How one minibinder's contacts with a bacterial synthase respond to side-chain swaps

The target here is holo-[acyl-carrier-protein] synthase from bacteria, the enzyme that moves a phosphopantetheine group from coenzyme A onto acyl carrier protein. The binder is a minibinder of 85 residues. The structures below are modelled, and each verdict on binding comes from a computed estimate of the interface, not from a measurement.

Target sequence: MARRWRLWPESNRPPCQNETSRDSRYLPEALLRPVAGVDLIEIARIAAVLKRHPQRFLDKVFTPAEVGYCRGRVPELAVRFAAKEAISKALGTGLKGIYFREMEIYNDRRGKPLVRLHGAAARRAGELGIATLEVSLSHTDELAIAQVVGLATGEGS

Starting binder sequence: MTREELEKELKEVQADLEFMGGPLDDGDIDWFAQTLKDVMDENGWEPVSEEEAEKRSEEYKKKYKEERPPAAELVDAFMEIAKER

The starting design sits against a target helix running from R45 to K60, broken by a short loop at H53, and reaches over to a second loop, L95 to Y99. Near the end of the binder's helix 1, D16 forms a salt bridge with the target's R52 and a hydrogen bond with H53. F19 rests among the target's I41, R45, I46, V49 and F81, while M20 lies against H53, R56, F57, K60 and V61. In the binder's loop, the backbones of G21 and P23 hydrogen-bond to the target's K60, P23 also touches G97 and Y99, and D25 pairs with R56. On helix 2, D28 bridges R56 and K60, and W31 covers H53 and R56.

Each step makes three swaps at once in the current best design, called the baseline. A trio replaces the baseline only if it is predicted to bind better.

Imagine a version of this binder that differs from the baseline only by F19L, P23Y and W31H. How would its predicted affinity for the target compare? F19 fills the greasy patch around I46 and F81, P23 touches G97 and Y99, and W31 covers H53 and R56.

Result: Much lower affinity than the baseline is predicted, so the baseline stays. The model gives no dependable placement for this variant, so its new contacts can't be read. One possible reason is that leucine, smaller than phenylalanine and not aromatic, fills the patch less well, but the trio doesn't isolate it.

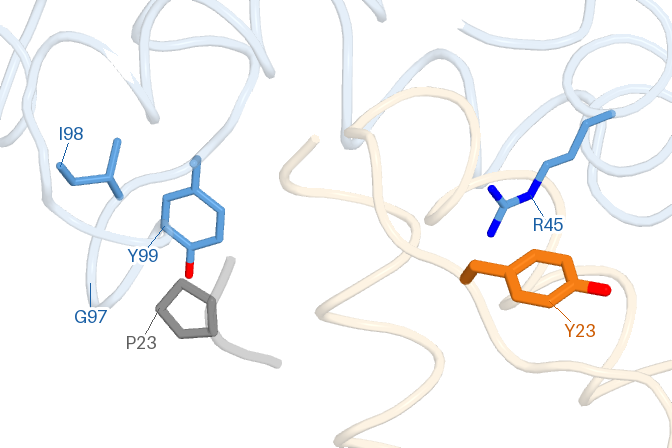
P23Y, laid onto the earlier design's pose, with the old side chain in gray, the new one in orange and target residues including G97 and Y99 in blue. In every panel, a dashed line is a polar contact in that particular model; the text goes by what most predictions agree on, which may be fewer bonds.

State whether D16L, L24R and D25E together are predicted to be favourable or unfavourable for binding. D16 pairs with the target's R52 and H53, D25 pairs with R56, and L24, in the loop between them, only grazes K60 and Y99.

Result: Unfavourable, by a plain margin, in the prediction; the baseline stays. Again the variant's pose is too uncertain to list contacts. D16L removes a negative charge that faces R52, and L24R brings a positive charge near K60, so charge may explain the loss. D25E at least keeps its charge.

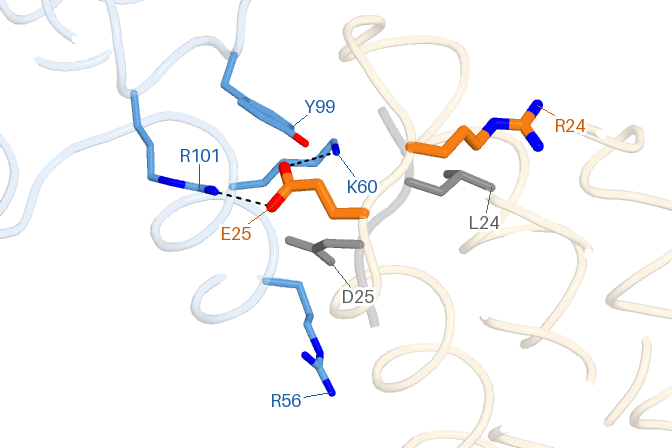
D25E and L24R, near the target's R56, K60 and Y99.

Suppose someone swaps in F19I, G21Y and P23F. Would that be a predicted upgrade for binding? F19 holds the patch formed by I41, R45, I46, V49 and F81. G21 and P23 both hydrogen-bond to K60 through their backbones, and P23 also touches G97 and Y99.

Result: No, a plain downgrade is predicted, and the baseline stays. The modelling doesn't settle on a reliable pose. Two large aromatic side chains arrive in a loop that lies close to the target, so crowding is a plausible cause, though F19I may share in it.

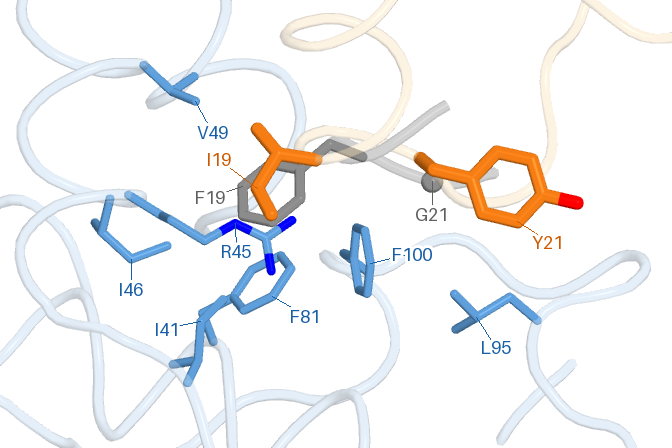
F19I and G21Y, with target residues including I46, F81 and L95.

Is the variant with D16N, F19R and L24P predicted to bind the target less well than the baseline? D16 carries the salt bridge to R52 and a hydrogen bond to H53, F19 sits in the greasy patch, and L24 makes only slight contact with K60 and Y99.

Result: Yes, much weaker binding is predicted, and the baseline stays. No trustworthy contacts emerge for the new residues. F19R would put a positive charge among I41, I46, V49 and F81 and beside the target's own R45, while D16N gives up the charge that pairs with R52. Either could hurt.

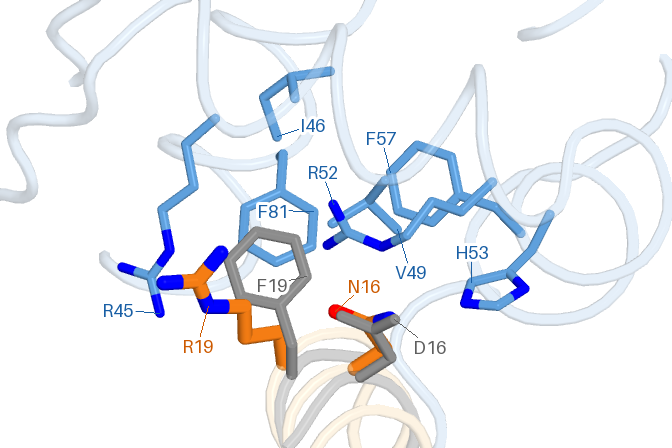
F19R and D16N, laid onto the earlier design's pose, near the target's R45, V49, R52 and H53.

Is the variant with G27E, W31H and K37A worth pursuing for predicted binding? All three positions are on helix 2. G27 only grazes the target's R56, W31 covers H53 and R56, and K37 has no lasting contact with the target.

Result: Yes, it is predicted to bind far better, and all three swaps carry forward into a new baseline. E27 now forms a salt bridge with R56. H31 still covers H53 and R56 and adds a hydrogen bond to H53, and D25 gains one to Y99. A37 touches nothing. The new negative charge facing an arginine is a likely contributor, though the trio isn't split.

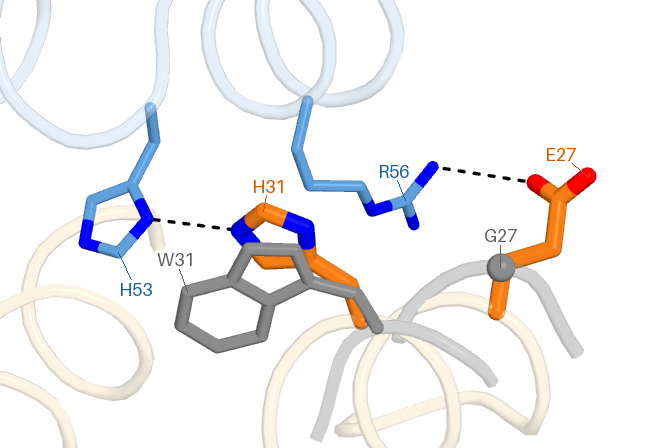
W31H and G27E, beside the target's H53 and R56.

Imagine a version of this binder that differs from the new baseline only by F19L, D25I and E27R. How would its predicted affinity compare? F19 still fills its patch, D25 bridges R56 and bonds to Y99, and E27 holds its salt bridge with R56.

Result: Much lower affinity is predicted, and the baseline stays. The pose can't be relied on. Two negative charges near the target's R56 are gone and a positive one takes the place of E27, so repulsion is a reasonable suspect, with F19L as a possible accomplice.

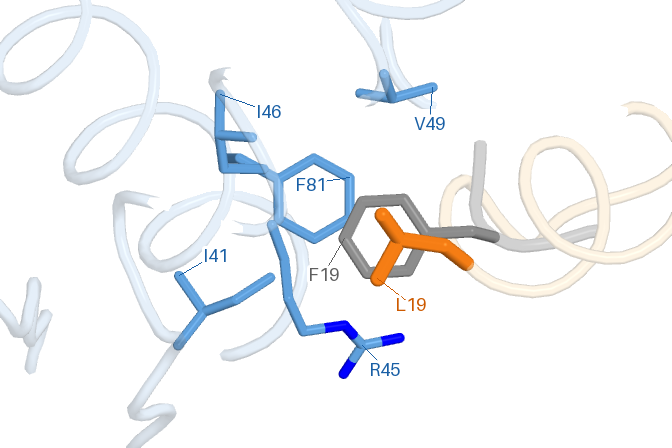
F19L, in the patch formed by the target's I41, R45, I46, V49 and F81.

State whether L17F, F19M and D28L together are predicted to be favourable or unfavourable. L17 just brushes K60, F19 fills its five-residue patch, and D28 forms salt bridges with both R56 and K60.

Result: Strongly unfavourable, as predicted, so the baseline stays. This time the contacts can be read. M19 keeps R45, V49 and F81 but loses I41 and I46. L28 only skims R56, and F17 has no lasting contact. M20 lets go of K60 and V61, and G21's backbone bond to K60 disappears. E27 picks up a salt bridge with K60 and H31 a hydrogen bond to R56, but these don't make up the difference. Losing the charge of D28 probably matters, because leucine can't form a salt bridge with arginine or lysine.

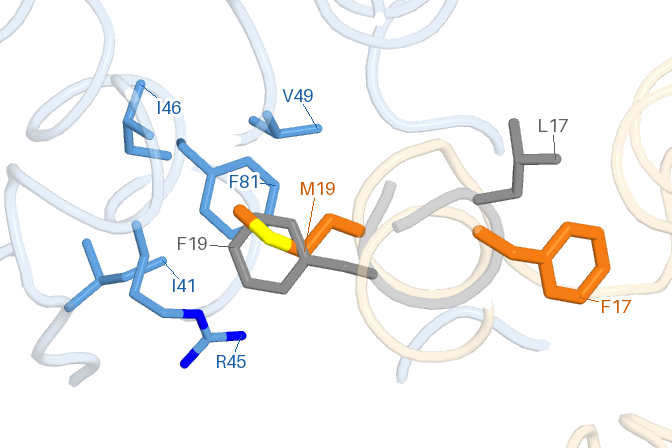
F19M and L17F, with the target's I41, R45, I46, V49 and F81.

Suppose someone swaps in L10M, L24I and P47V. Would that be a predicted upgrade for binding? None of the three old residues has a steady contact with the target: L10 is on helix 1, L24 in the loop and P47 in a short strand.

Result: Yes, a plain upgrade is predicted, and all three swaps join the baseline. I24 now makes slight contact with K60, and F32 comes to rest on H53, while M20 loses R56. M10 and V47 touch nothing on the target. These small changes don't really explain the gain.

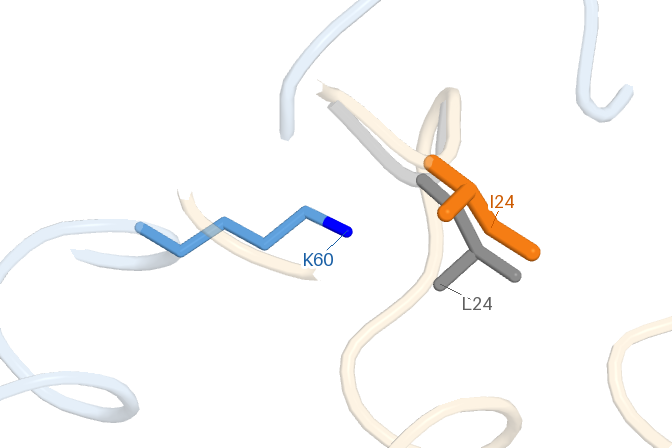
L24I, near the target's K60.

Is the variant with F19V, G22K and T35H predicted to bind less well than this updated baseline? F19 fills the greasy patch, G22 lightly touches K60, L95 and I98, and T35 on helix 2 sits against H53.

Result: Yes, much weaker binding is predicted, and the baseline stays. The model is unsure where this variant sits. G22K would bring a positive charge close to the target's K60, and valine is much smaller than the phenylalanine it replaces, so both are candidates.

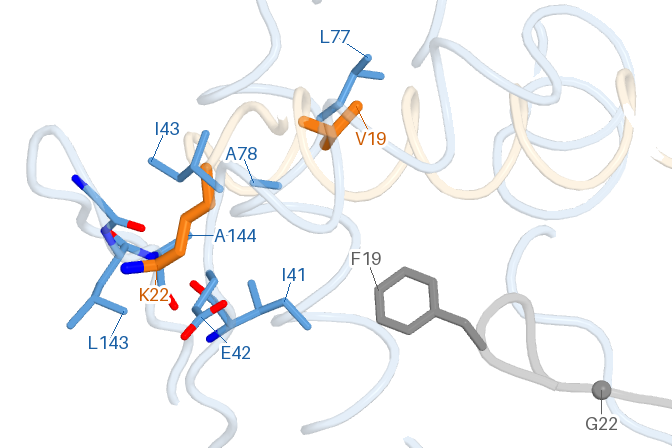
F19V and G22K, laid onto the earlier design's pose, with target residues including I41, E42, L77 and L143.

Is the variant with K11E, E50D and E67N worth pursuing for predicted binding? K11 is on helix 1, and E50 and E67 are on helix 3. None of them has a steady contact with the target.

Result: Not for binding; it is predicted to be about unchanged, and the baseline stays. The new residues touch nothing either. Around them, V13 gains H53 and M20 regains R56, while F32 loses H53. Swaps at positions without target contacts would be expected to matter little.

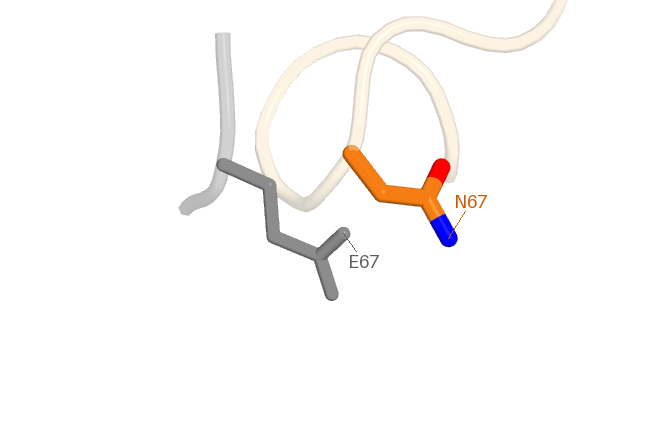
E67N, with no target residue close enough to be drawn.

Imagine a version that differs from the baseline only by A15V, M20F and G22S. How would its predicted affinity compare? A15 lightly touches R45, M20 lies against H53, F57, K60 and V61, and G22 grazes K60, L95 and I98.

Result: Much lower affinity is predicted, and the baseline stays. The binder shifts on the target. F20 keeps H53, F57 and K60 and adds R56 but loses V61, S22 rests on L95, and V15 still only brushes R45. Two hydrogen bonds vanish: G21's backbone to K60, and D25 to Y99. Their loss may contribute, but which swap moves the binder isn't clear.

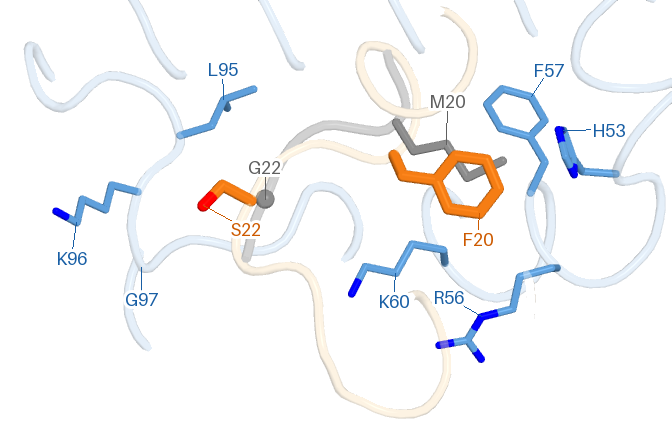
M20F and G22S, near target residues including F57, K60 and L95.

State whether G21F, G22L and F32N together are predicted to be favourable or unfavourable. G21 bonds to K60 through its backbone, G22 lightly touches K60, L95 and I98, and F32 on helix 2 rests on H53.

Result: Strongly unfavourable, as predicted; the baseline stays. No firm pose comes out. Both glycines, which have no side chain, become bulky residues, so crowding against the target is a fair guess. F32N also trades an aromatic ring for a small polar group.

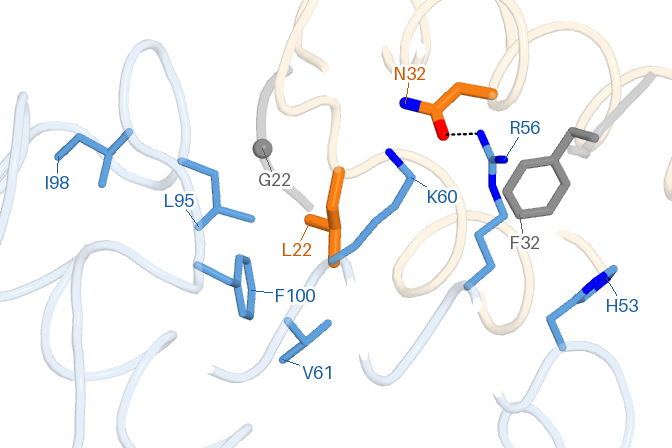
G22L and F32N, with target residues including H53, K60, L95 and I98.

Suppose someone swaps in G22I, P23L and D25M. Would that be a predicted upgrade for binding? G22 makes its light contacts, P23 bonds to K60 through its backbone and touches G97 and Y99, and D25 pairs with R56 and Y99.

Result: No, a large downgrade is predicted, and the baseline stays. The new contacts remain unknown. D25M swaps a negative charge for a neutral side chain that can't form a salt bridge with R56, which may account for part of the loss.

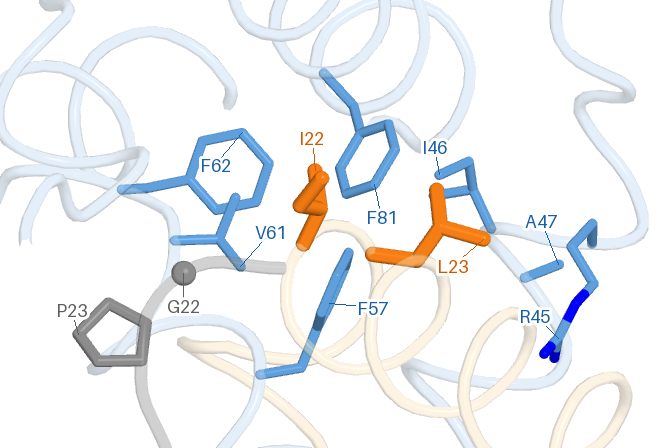
P23L and G22I, laid onto the earlier design's pose, with target residues including F57, V61 and F81.

Is the variant with E27G, H31E and V39L predicted to bind less well than the baseline? E27 forms a salt bridge with R56, H31 hydrogen-bonds to H53 and lies on R56, and V39 has no steady contact.

Result: Yes, plainly weaker binding is predicted, and the baseline stays. G27 only skims R56. E31 keeps the bond to H53 and covers both H53 and R56, and L39 touches nothing. E12 gains a salt bridge with R52 and M20 regains R56, while F32 loses H53. The missing E27 salt bridge is the likeliest reason.

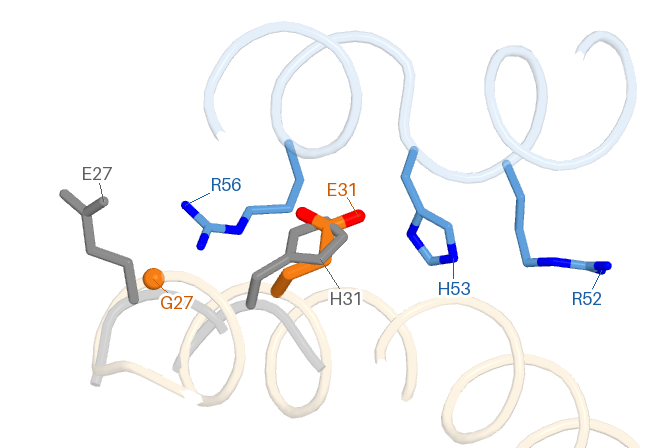
H31E and E27G, near the target's R52, H53 and R56.

Is the variant with F19W, Y64W and R68S worth pursuing for predicted binding? F19 fills its patch, Y64 on helix 3 has no steady contact, and R68 slightly touches K96 and G97.

Result: No, it is predicted to bind plainly worse, and the baseline stays. W19 keeps every contact of F19 and adds F57. W64 and S68 touch nothing lasting. V13 and H31 now rest on H53, while F32 leaves it. The contacts alone don't explain the loss; tryptophan's larger size may strain the patch.

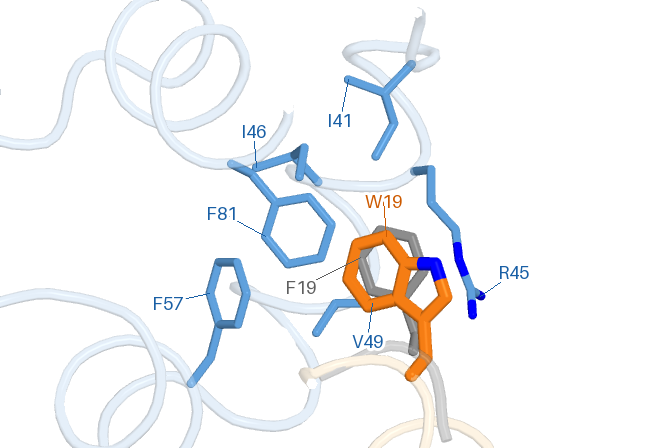
F19W, among target residues including I46, V49, F57 and F81.

Imagine a version that differs from the baseline only by F19V, D25S and E27Q. How would its predicted affinity compare? F19 fills the patch, D25 pairs with R56 and Y99, and E27 forms its salt bridge with R56.

Result: Much lower affinity is predicted, and the baseline stays. The pose is too uncertain to read contacts. Serine and glutamine are polar but uncharged, so neither can replace a salt bridge with R56, and the smaller valine may add to the loss.

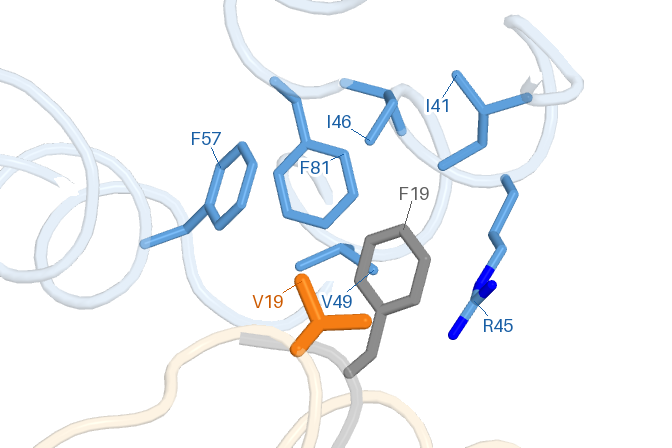
F19V, with target residues including I46, V49, F57 and F81.

The best design overall is therefore the baseline carrying G27E, W31H, K37A, L10M, L24I and P47V, predicted to bind far better than the start.

Final binder sequence: MTREELEKEMKEVQADLEFMGGPIDDEDIDHFAQTLADVMDENGWEVVSEEEAEKRSEEYKKKYKEERPPAAELVDAFMEIAKER

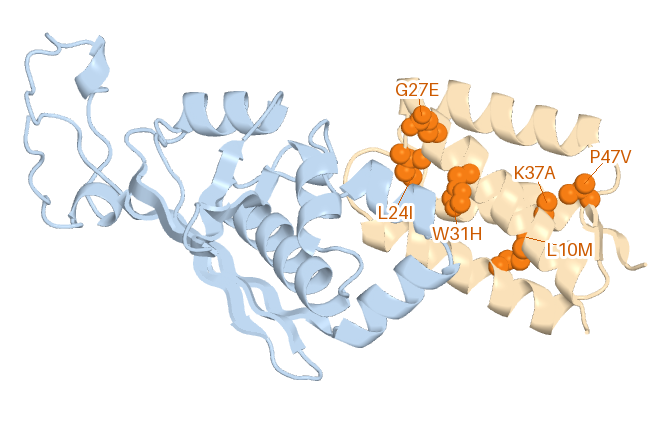
The whole final complex, with the target in pale blue, the binder in pale orange and the side chains that differ from the start as orange spheres.

What does this target want from a binder? The predictions favor negative charge opposite its arginines and K60. In the final model D16 bridges R45 and R52, D25 and E27 both bridge R56, and D28 bridges R56 and K60. Every trio that removes one of these charges is predicted to lose, though always with other swaps alongside.

At position 19 they favor phenylalanine in the patch of I41, R45, I46, V49 and F81. Leucine, isoleucine, valine, methionine, arginine and tryptophan all appear in losing trios, but none is tested alone. Position 20 suits methionine, with phenylalanine tried once, in a losing trio.

In the loop, the predictions favor keeping G21, G22 and P23, which lie close to K60 and the L95 to Y99 loop. Bulky or charged replacements there are best avoided, with the same caution about shared blame. At position 24, isoleucine is in a winning trio, and arginine and proline are in losing ones.

On helix 2, histidine at 31 suits H53 and R56 in the best design, although it also appears in one losing trio. F32 and T35 add contact with H53. Positions far from the target, such as 11, 50 and 67, appear to have little effect on predicted binding.